# Reading a minibinder interface on a cupin protein

The surface that the binder covers on this target, a cupin domain-containing protein, consists mostly of loops: one rich in proline and cysteine, another with small and polar residues, and an acidic, aromatic stretch near the C-terminus. The 90-residue minibinder meets it with two helices.

Target sequence: MPASPGRCQVVDFATIPGVPCPCGLARRAFSDVDEFPGTIHVTEISATAQRHYHRRLTETYYILECAPHATIQLDDEEVSLRPGVCVVIPPGVRHRAVGKMKVLIVVFPKFDPEDEWFD

Starting binder sequence: NEELKEEIEDLKEELELIEQQLVHFRKQLAKLERKLKKSGGKDAKKYRELIKKQKKKIAFREEKLEEVAVKLRKVKAEFDKSQKKDKSNQ

The predicted pose of the binder on its target:
């Protein structure tokens, strides 16, 4: 593992390759930074995401860009989105992003792909 | 006409992403199946559960792929009709 002698970690998400995920295409950072308790993702949602929930993870969505009429379903509610809207999604909340969008997602604790559950 | 053209491009992009998702998820499924073969006891149960979830993700995208393909064909047909009407100078 490469040593990082600096106290700060700097990442340019433009250099991170996208990985297909259930929501679309995700760029994930800081998985390897042990002192940081979570991960940060920039996710492009181009396909309708599958409704899911987490048992341990909390996700915070901050909308960077979105198509007109984009929404997020949160349990039995549907919230209209626009750039700047921020949503905290605790464990157990069923959620589904609807429409094309680019989202900053802050995940605590560190993202675990096995912590995605479907009804 | 321009709305239909834009919709066609959006649907093509969505289709391509779904196809990328399926390639990736099928690779992950194959990897999980190999791990199951090499495992025993409690690890085997874990991999069977992960395989079950992975199959749900794949099935969802297979259904979405068909839905998007059907919608794309419909919008393309509508676009072609509007192009013929425009060329005839009404």
């Amino acid at each position: 593992m490469p040593a990082s002698p600096g106290r700060c970690q700097v990442v340019d998400f433009a250099t991170i390759p996208g990985v297909p995920c259930p929501c679309g295409l995700a760029r994930r950072a800081f998985s390897d930074v042990d002192e940081f308790p979570g991960t940060i993702h920039v996710t492009e949602i181009s396909a309708t995401a599958q409704r899911h929930y987490h048992r341990r993870l909390t996700e915070t969505y901050y909308i960077l860009e979105c198509a007109p009429h984009a929404t997020i379903q949160l349990d039995d509610e549907e919230v209209s989105l626009r750039p700047g809207v921020c949503v905290v999604i605790p464990p157990g909340v069923r959620h589904r992003a609807v429409g094309k969008m680019k989202v900053l997602i802050v995940v605590f604790p560190k993202f675990d792909p096995e912590d995605e559950w479907f009804d | 006409n321009e709305e239909l053209k834009e919709e066609i491009e959006d649907l093509k992009e969505e289709l391509e992403l779904i196809e990328q998702q399926l390639v990736h998820f099928r690779k992950q499924l194959a990897k999980l199946e190999r791990k199951l073969k090499k495992s025993g006891g409690k690890d085997a149960k874990k991999y069977r559960e992960l395989i079950k979830k992975q199959k749900k993700k794949i099935a969802f995208r297979e259904e979405k792929l068909e839905e998007v393909a059907v919608k794309l064909r419909k919008v393309k047909a509508e676009f072609d009709k509007s192009q013929k009407k425009d060329k005839s100078n009404q």

Every structure and binding outcome here is computed rather than measured. Each design adds substitutions to the parent sequence, the best binder so far, and they carry forward only if it improves on that parent. Residues belong to the binder unless marked as the target's.

## The proline-rich loop and its surroundings

Problem: Glu14 rests on target Ala47, and Gln20 grazes target Pro20 and Leu25. Would you expect Glu14Lys/Gln20Tyr to destabilise the complex?

Solution: Yes, it is likely destabilised severely, with no reliable pose. Lys14 may be repelled by nearby target Lys100.

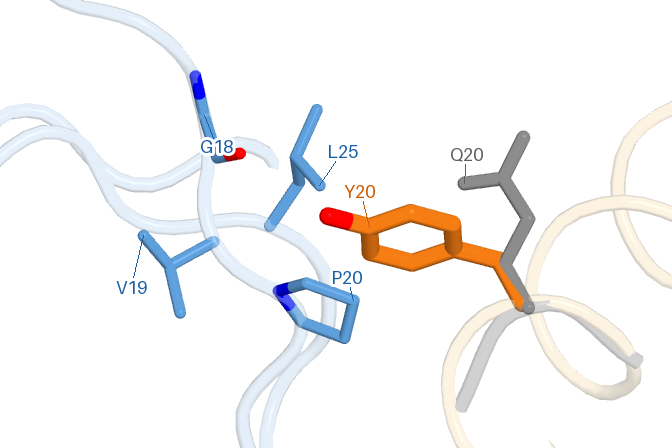
Gln20Tyr overlaid on the parent's pose near target Pro20 and Leu25, with the old side chain gray, the new one orange and target residues blue. Here and below, any dashes link polar atoms that lie close in one sampled model; the text goes by what most predictions agree on, which may be fewer bonds.

Problem: Phe25 lies against target Cys21 and Pro22, and Phe60 against target Ala49 and Gln50. Is predicted binding gained or reduced with Phe25Leu/Phe60Leu?

Solution: Predicted binding is greatly reduced, and no dependable placement emerges. Leucine is hydrophobic but may fit these loops less well than a flat ring; either substitution could be responsible.

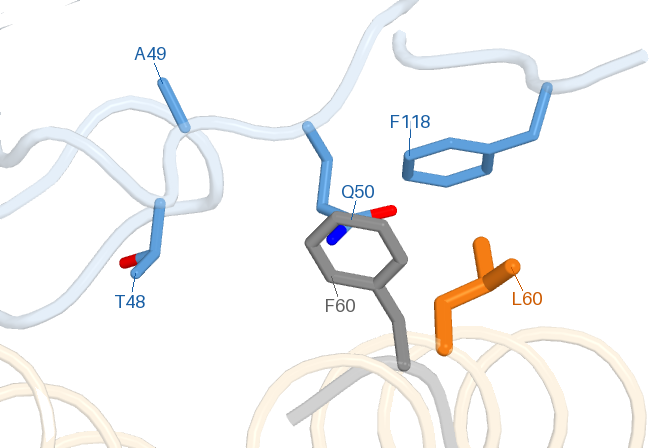
Phe60Leu beside target Thr48, Ala49, Gln50 and Phe118.

Problem: Glu14 still meets target Ala47, and Gln20 skims target Pro20 and Leu25. Can you tell whether Glu14Asp/Gln20Tyr compromises modelled binding?

Solution: It doesn't; modelled binding strengthens, and this becomes the parent sequence. Asp14 forms a salt bridge with target Lys100, Glu13 loses its own, and Tyr20 covers target Pro20 and Leu25. Only position 14 differs from Glu14Lys/Gln20Tyr, which suggests that an acid suits this spot much better than a base.

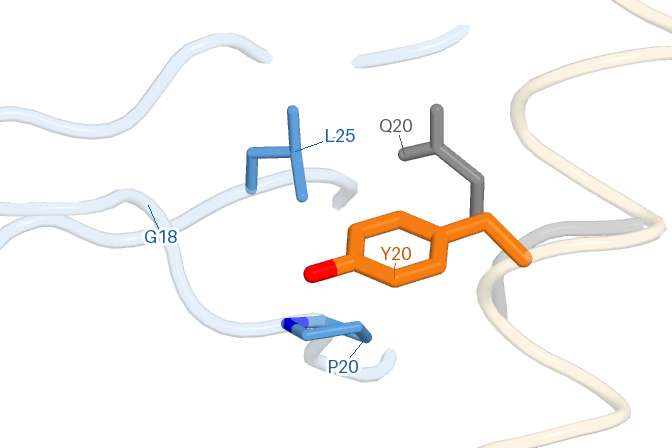
Gln20Tyr beside target Gly18, Pro20 and Leu25.

## The acidic tail and neighbouring loops

Problem: Phe25 contacts target Pro20, Cys21 and Pro22. Lys53 hydrogen-bonds to the backbone of target Glu114 and Glu116 and lies along target Trp117 and Phe118. What happens to predicted binding in Phe25Trp/Lys53His?

Solution: It likely goes down sharply. Trp25 keeps only target Pro22, His53 loses the bond to target Glu114, and the Asp14 salt bridge disappears. Tryptophan may be too bulky, or histidine too short.

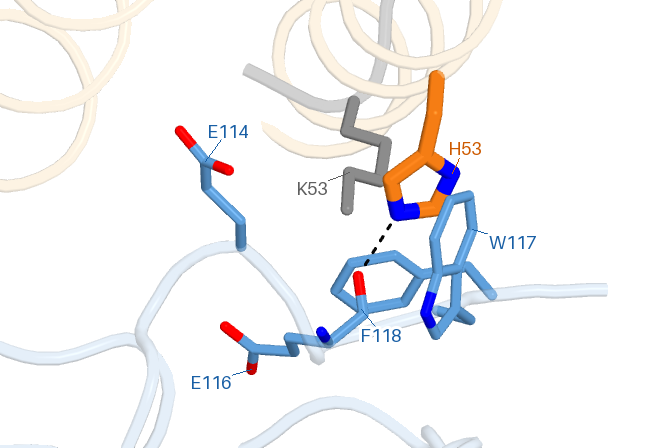
Lys53His among target Glu114, Glu116, Trp117 and Phe118.

Problem: Leu15 has no lasting target contact, while Phe60 covers target Thr48, Ala49 and Gln50. Does Leu15Ile/Phe60His show enhanced predicted affinity over the parent sequence?

Solution: No, predicted affinity is greatly diminished, and the pose is uncertain. Isoleucine's branching might disturb the helix, or histidine might fit poorly in this background; no contacts are available to decide.

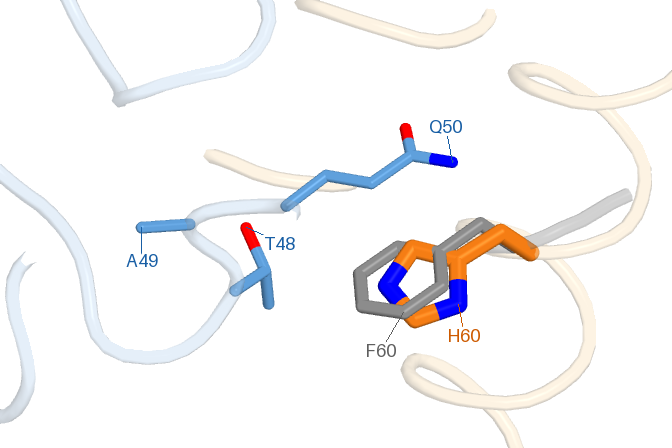
Phe60His overlaid on the parent's pose near target Thr48, Ala49 and Gln50.

Problem: Glu13 has no steady target partner, and Lys57 touches target Pro22 and Phe118. How does Glu13Asp/Lys57His compare with the parent sequence in computed affinity?

Solution: It is predicted to fall short. Asp13 stays unengaged and His57 keeps both partners, but Gln21 loses a hydrogen bond to the backbone of target Gly24, and Phe25 leaves target Pro20. The binder may sit less snugly on that loop.

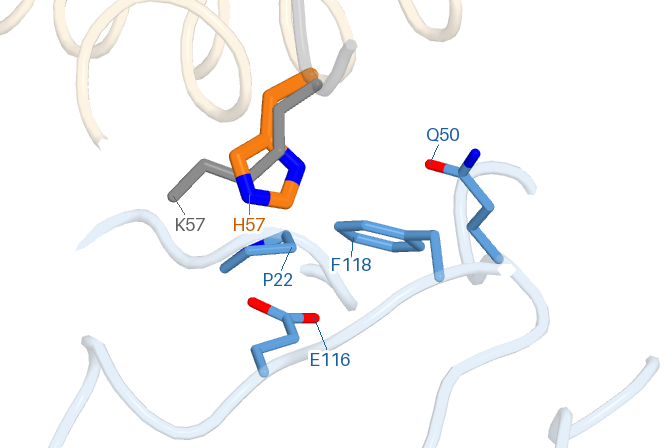
Lys57His among target Pro22, Gln50, Glu116 and Phe118.

## The central loops

Problem: Asp14 pairs with target Lys100, and Phe60 sits on target Thr48, Ala49 and Gln50. Would you expect Asp14Ser/Phe60Asn to destabilise the complex?

Solution: Yes, strong destabilisation is likely, and no convincing pose appears. Removing a charge and a ring together plausibly weakens the hold of both helices.

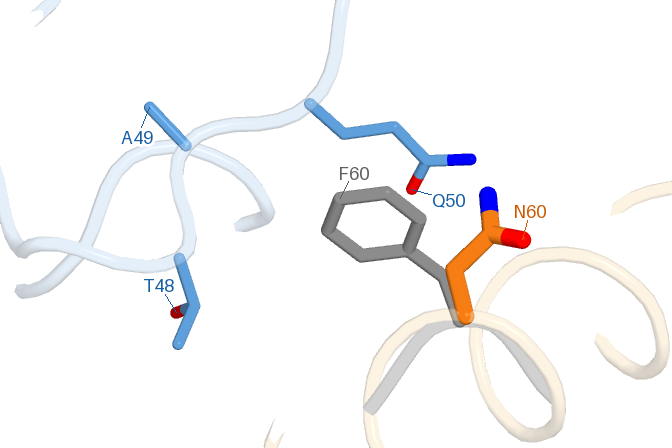
Phe60Asn overlaid on the parent's pose near target Thr48, Ala49 and Gln50.

Problem: Phe60 covers target Thr48 through Gln50. Arg61 hydrogen-bonds to target Gln50 and to the backbone of target Pro22 and Thr48. Is modelled binding gained or reduced with Phe60Glu/Arg61Lys?

Solution: Modelled binding is much reduced, leaving the placement unresolved. Glutamate puts a charge where a ring lay, and lysine may be unable to reproduce arginine's spread of hydrogen bonds.

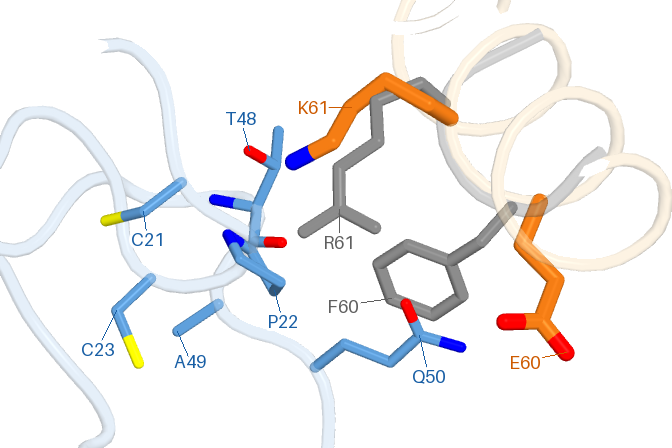
Phe60Glu/Arg61Lys overlaid on the parent's pose near target Pro22, Thr48 and Gln50.

Problem: Asp14 bridges to target Lys100, and Phe25 spans target Pro20 through Pro22. Can you tell whether Asp14Pro/Phe25Tyr compromises predicted binding?

Solution: Yes, predicted binding is compromised. Pro14 only brushes target Ser46, though Glu13 regains target Lys100. Tyr25 keeps target Pro20 and hydrogen-bonds to the backbone of target Cys21, while Gln21 loses its bond there. Proline may also distort the helix.

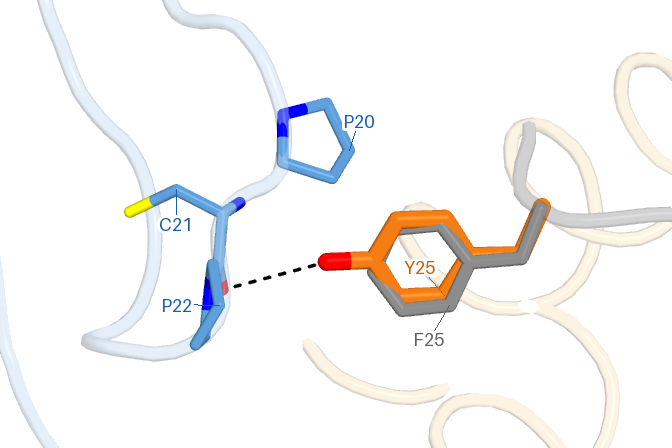
Phe25Tyr beside target Pro20, Cys21 and Pro22.

Problem: Glu13 lacks a regular target contact, while Phe25 rests on target Pro20 through Pro22. What happens to computed binding in Glu13Phe/Phe25Arg?

Solution: It likely drops steeply, and no trustworthy pose results. Charged arginine probably suits this nonpolar patch poorly, although Phe13 may contribute.

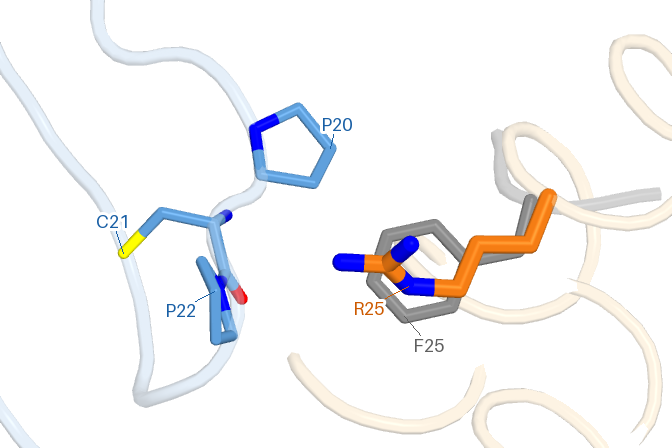
Phe25Arg beside target Pro20, Cys21 and Pro22.

Problem: Tyr20 contacts target Pro20 and Leu25, and Phe60 contacts target Thr48 through Gln50. Does Tyr20Leu/Phe60His show enhanced predicted affinity over the parent sequence?

Solution: Yes, predicted affinity is enhanced, and both substitutions carry forward. Leu20 keeps target Pro20, His60 keeps target Gln50, and Arg61 adds packing and a hydrogen bond at target Thr48. The smaller ring may make room for Arg61. However, His60 fares badly alongside Ile15 and Tyr20, so it cannot take the credit alone.

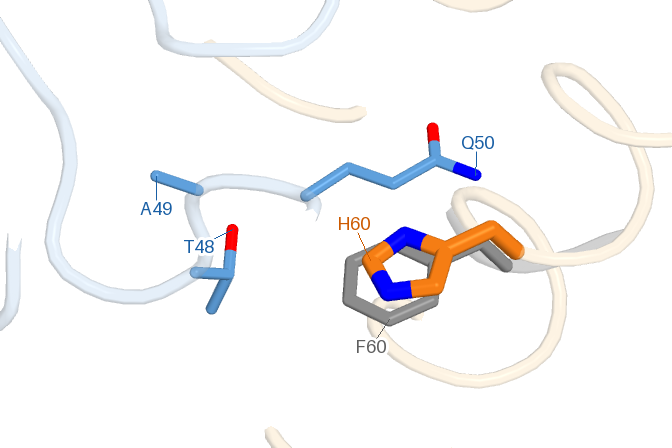
Phe60His beside target Thr48, Ala49 and Gln50.

Problem: Glu13 grazes target Lys100, while Arg61 presses against target Thr48 and hydrogen-bonds to its backbone and side chain. How does Glu13Arg/Arg61Gln compare with the parent sequence in modelled affinity?

Solution: It is expected to fall short. Arg13 finds no stable partner, and Gln61 retains only the side-chain bond to target Thr48, perhaps because glutamine has less reach.

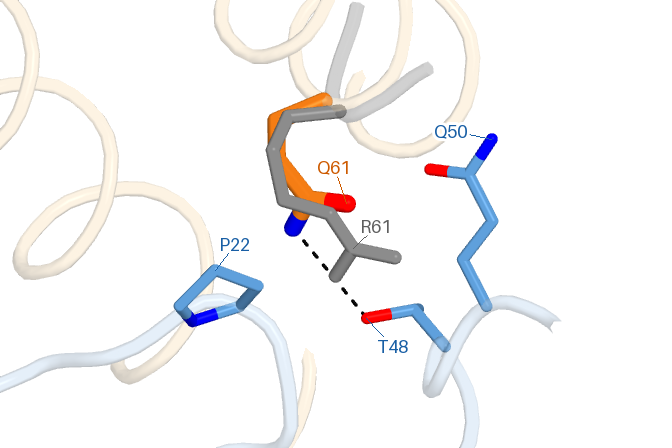
Arg61Gln near target Pro22, Thr48 and Gln50.

Problem: Arg61 holds target Thr48, whereas Lys74 makes no sustained target contact. Would you expect Arg61Val/Lys74Arg to destabilise the complex?

Solution: Yes, it is likely destabilised greatly. Neither new residue engages the target, although Ile18 and Gln21 now reach target Thr48. Valine, short and without side-chain hydrogen bonds, is the likelier cause.

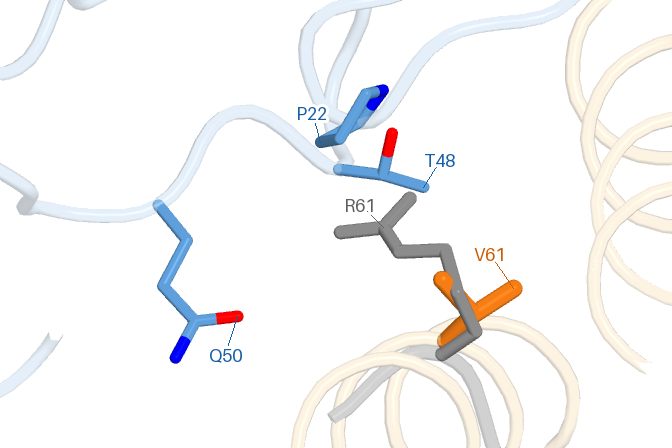
Arg61Val near target Pro22, Thr48 and Gln50.

Problem: Ile18 skims target Thr48, and Phe25 lies on target Cys21 and Pro22. Is predicted binding gained or reduced with Ile18Phe/Phe25Trp?

Solution: Predicted binding is heavily reduced, without a settled pose. The larger side chains may crowd the loops; both Trp25 designs fare badly, though neither isolates it.

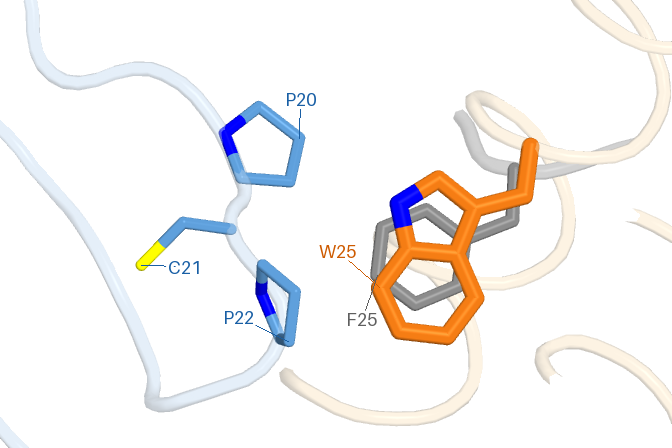
Phe25Trp beside target Pro20, Cys21 and Pro22.

## From the loops to the tail

Problem: Leu17 sits against target Gly24, and Leu50 against target Glu114. Can you tell whether Leu17Lys/Leu50Met compromises computed binding?

Solution: Yes, computed binding is badly compromised, with no credible placement. Burying lysine's charge against the loop may be costly, though Met50 cannot be excluded.

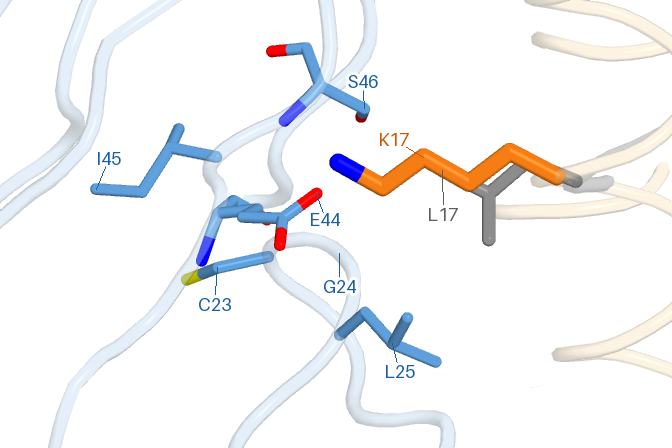
Leu17Lys overlaid on the parent's pose near target Gly24, Leu25 and Ser46.

Problem: Lys57 touches target Pro22 and Phe118, and Arg61 bonds to target Thr48. What happens to modelled binding in Lys57Glu/Arg61Ser?

Solution: It likely falls a long way, and the pose is unreliable. Glu57 may repel target Glu116, while serine is probably too short to replace arginine.

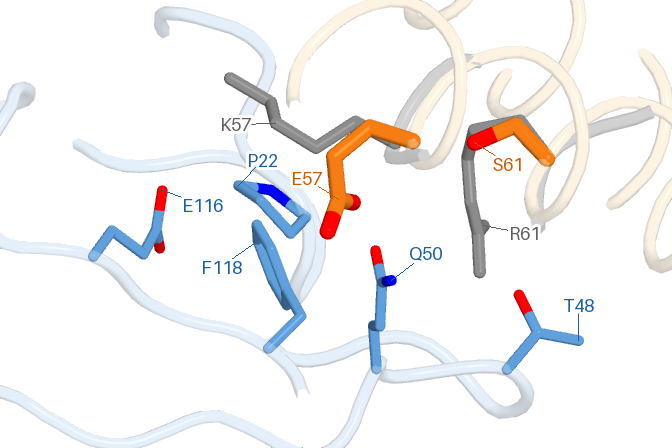
Lys57Glu/Arg61Ser overlaid on the parent's pose near target Pro22, Thr48, Glu116 and Phe118.

Problem: Lys46 brushes target Glu114, and Lys56 lightly meets target Gln50, Phe118 and Asp119. Does Lys46Arg/Lys56Ile show enhanced predicted affinity over the parent sequence?

Solution: Yes, predicted affinity is enhanced, and both substitutions are kept. Arg46 forms a salt bridge with target Glu114, Ile56 settles against target Phe118, and Lys57 gains a salt bridge to target Glu116. Charge pairing and nonpolar packing may both help.

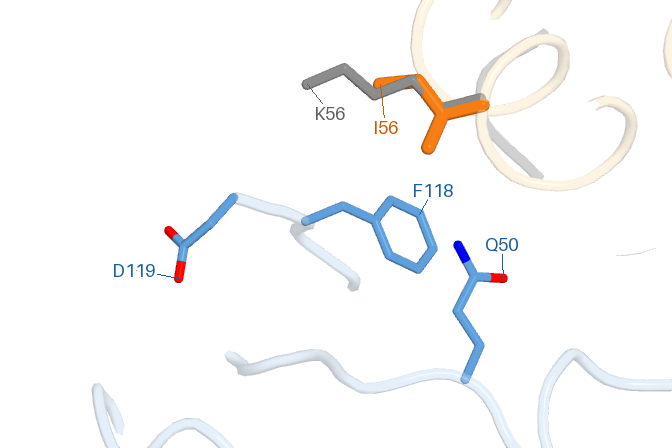
Lys56Ile beside target Gln50, Phe118 and Asp119.

## The whole interface

The best design carries Glu14Asp/Gln20Leu/Lys46Arg/Lys56Ile/Phe60His. Its interface is confidently modelled, and it is predicted to bind far better than the starting binder.

Final binder sequence: NEELKEEIEDLKEDLELIELQLVHFRKQLAKLERKLKKSGGKDAKRYRELIKKQKIKIAHREEKLEEVAVKLRKVKAEFDKSQKKDKSNQ

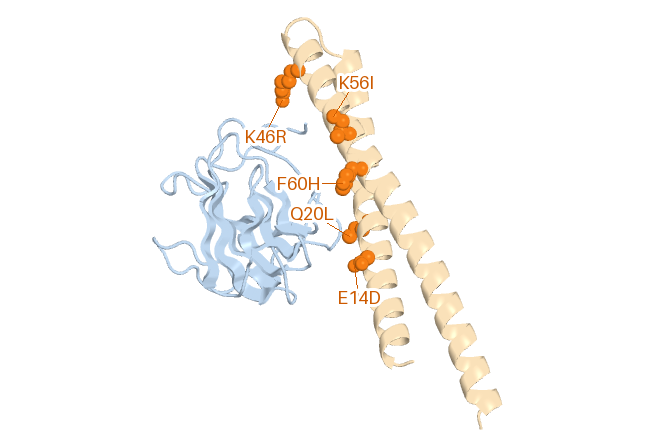
The final complex, with the target pale blue, the binder pale orange and side chains that differ from the start as orange spheres.

Because substitutions come in pairs, preferences at single positions are inferences. On the first helix, the predictions favor aspartate at 14 facing target Lys100, nonpolar side chains at 17 and 20, and phenylalanine at 25 against target Cys21 and Pro22. Gln21 and His24 also contact that loop but are never varied.

On the second helix, they favor long, positive side chains at 46, 53 and 57 along the target's acidic tail, and isoleucine at 56 against target Phe118. Position 60 appears to suit a flat ring, phenylalanine or, in a suitable background, histidine, while arginine at 61 supplies hydrogen bonds to target Thr48.

The predictions argue against positive charge at 14, 17 or 25, negative charge at 57 or 60, proline within the first helix, smaller or larger replacements for Phe25, and shorter replacements for Arg61.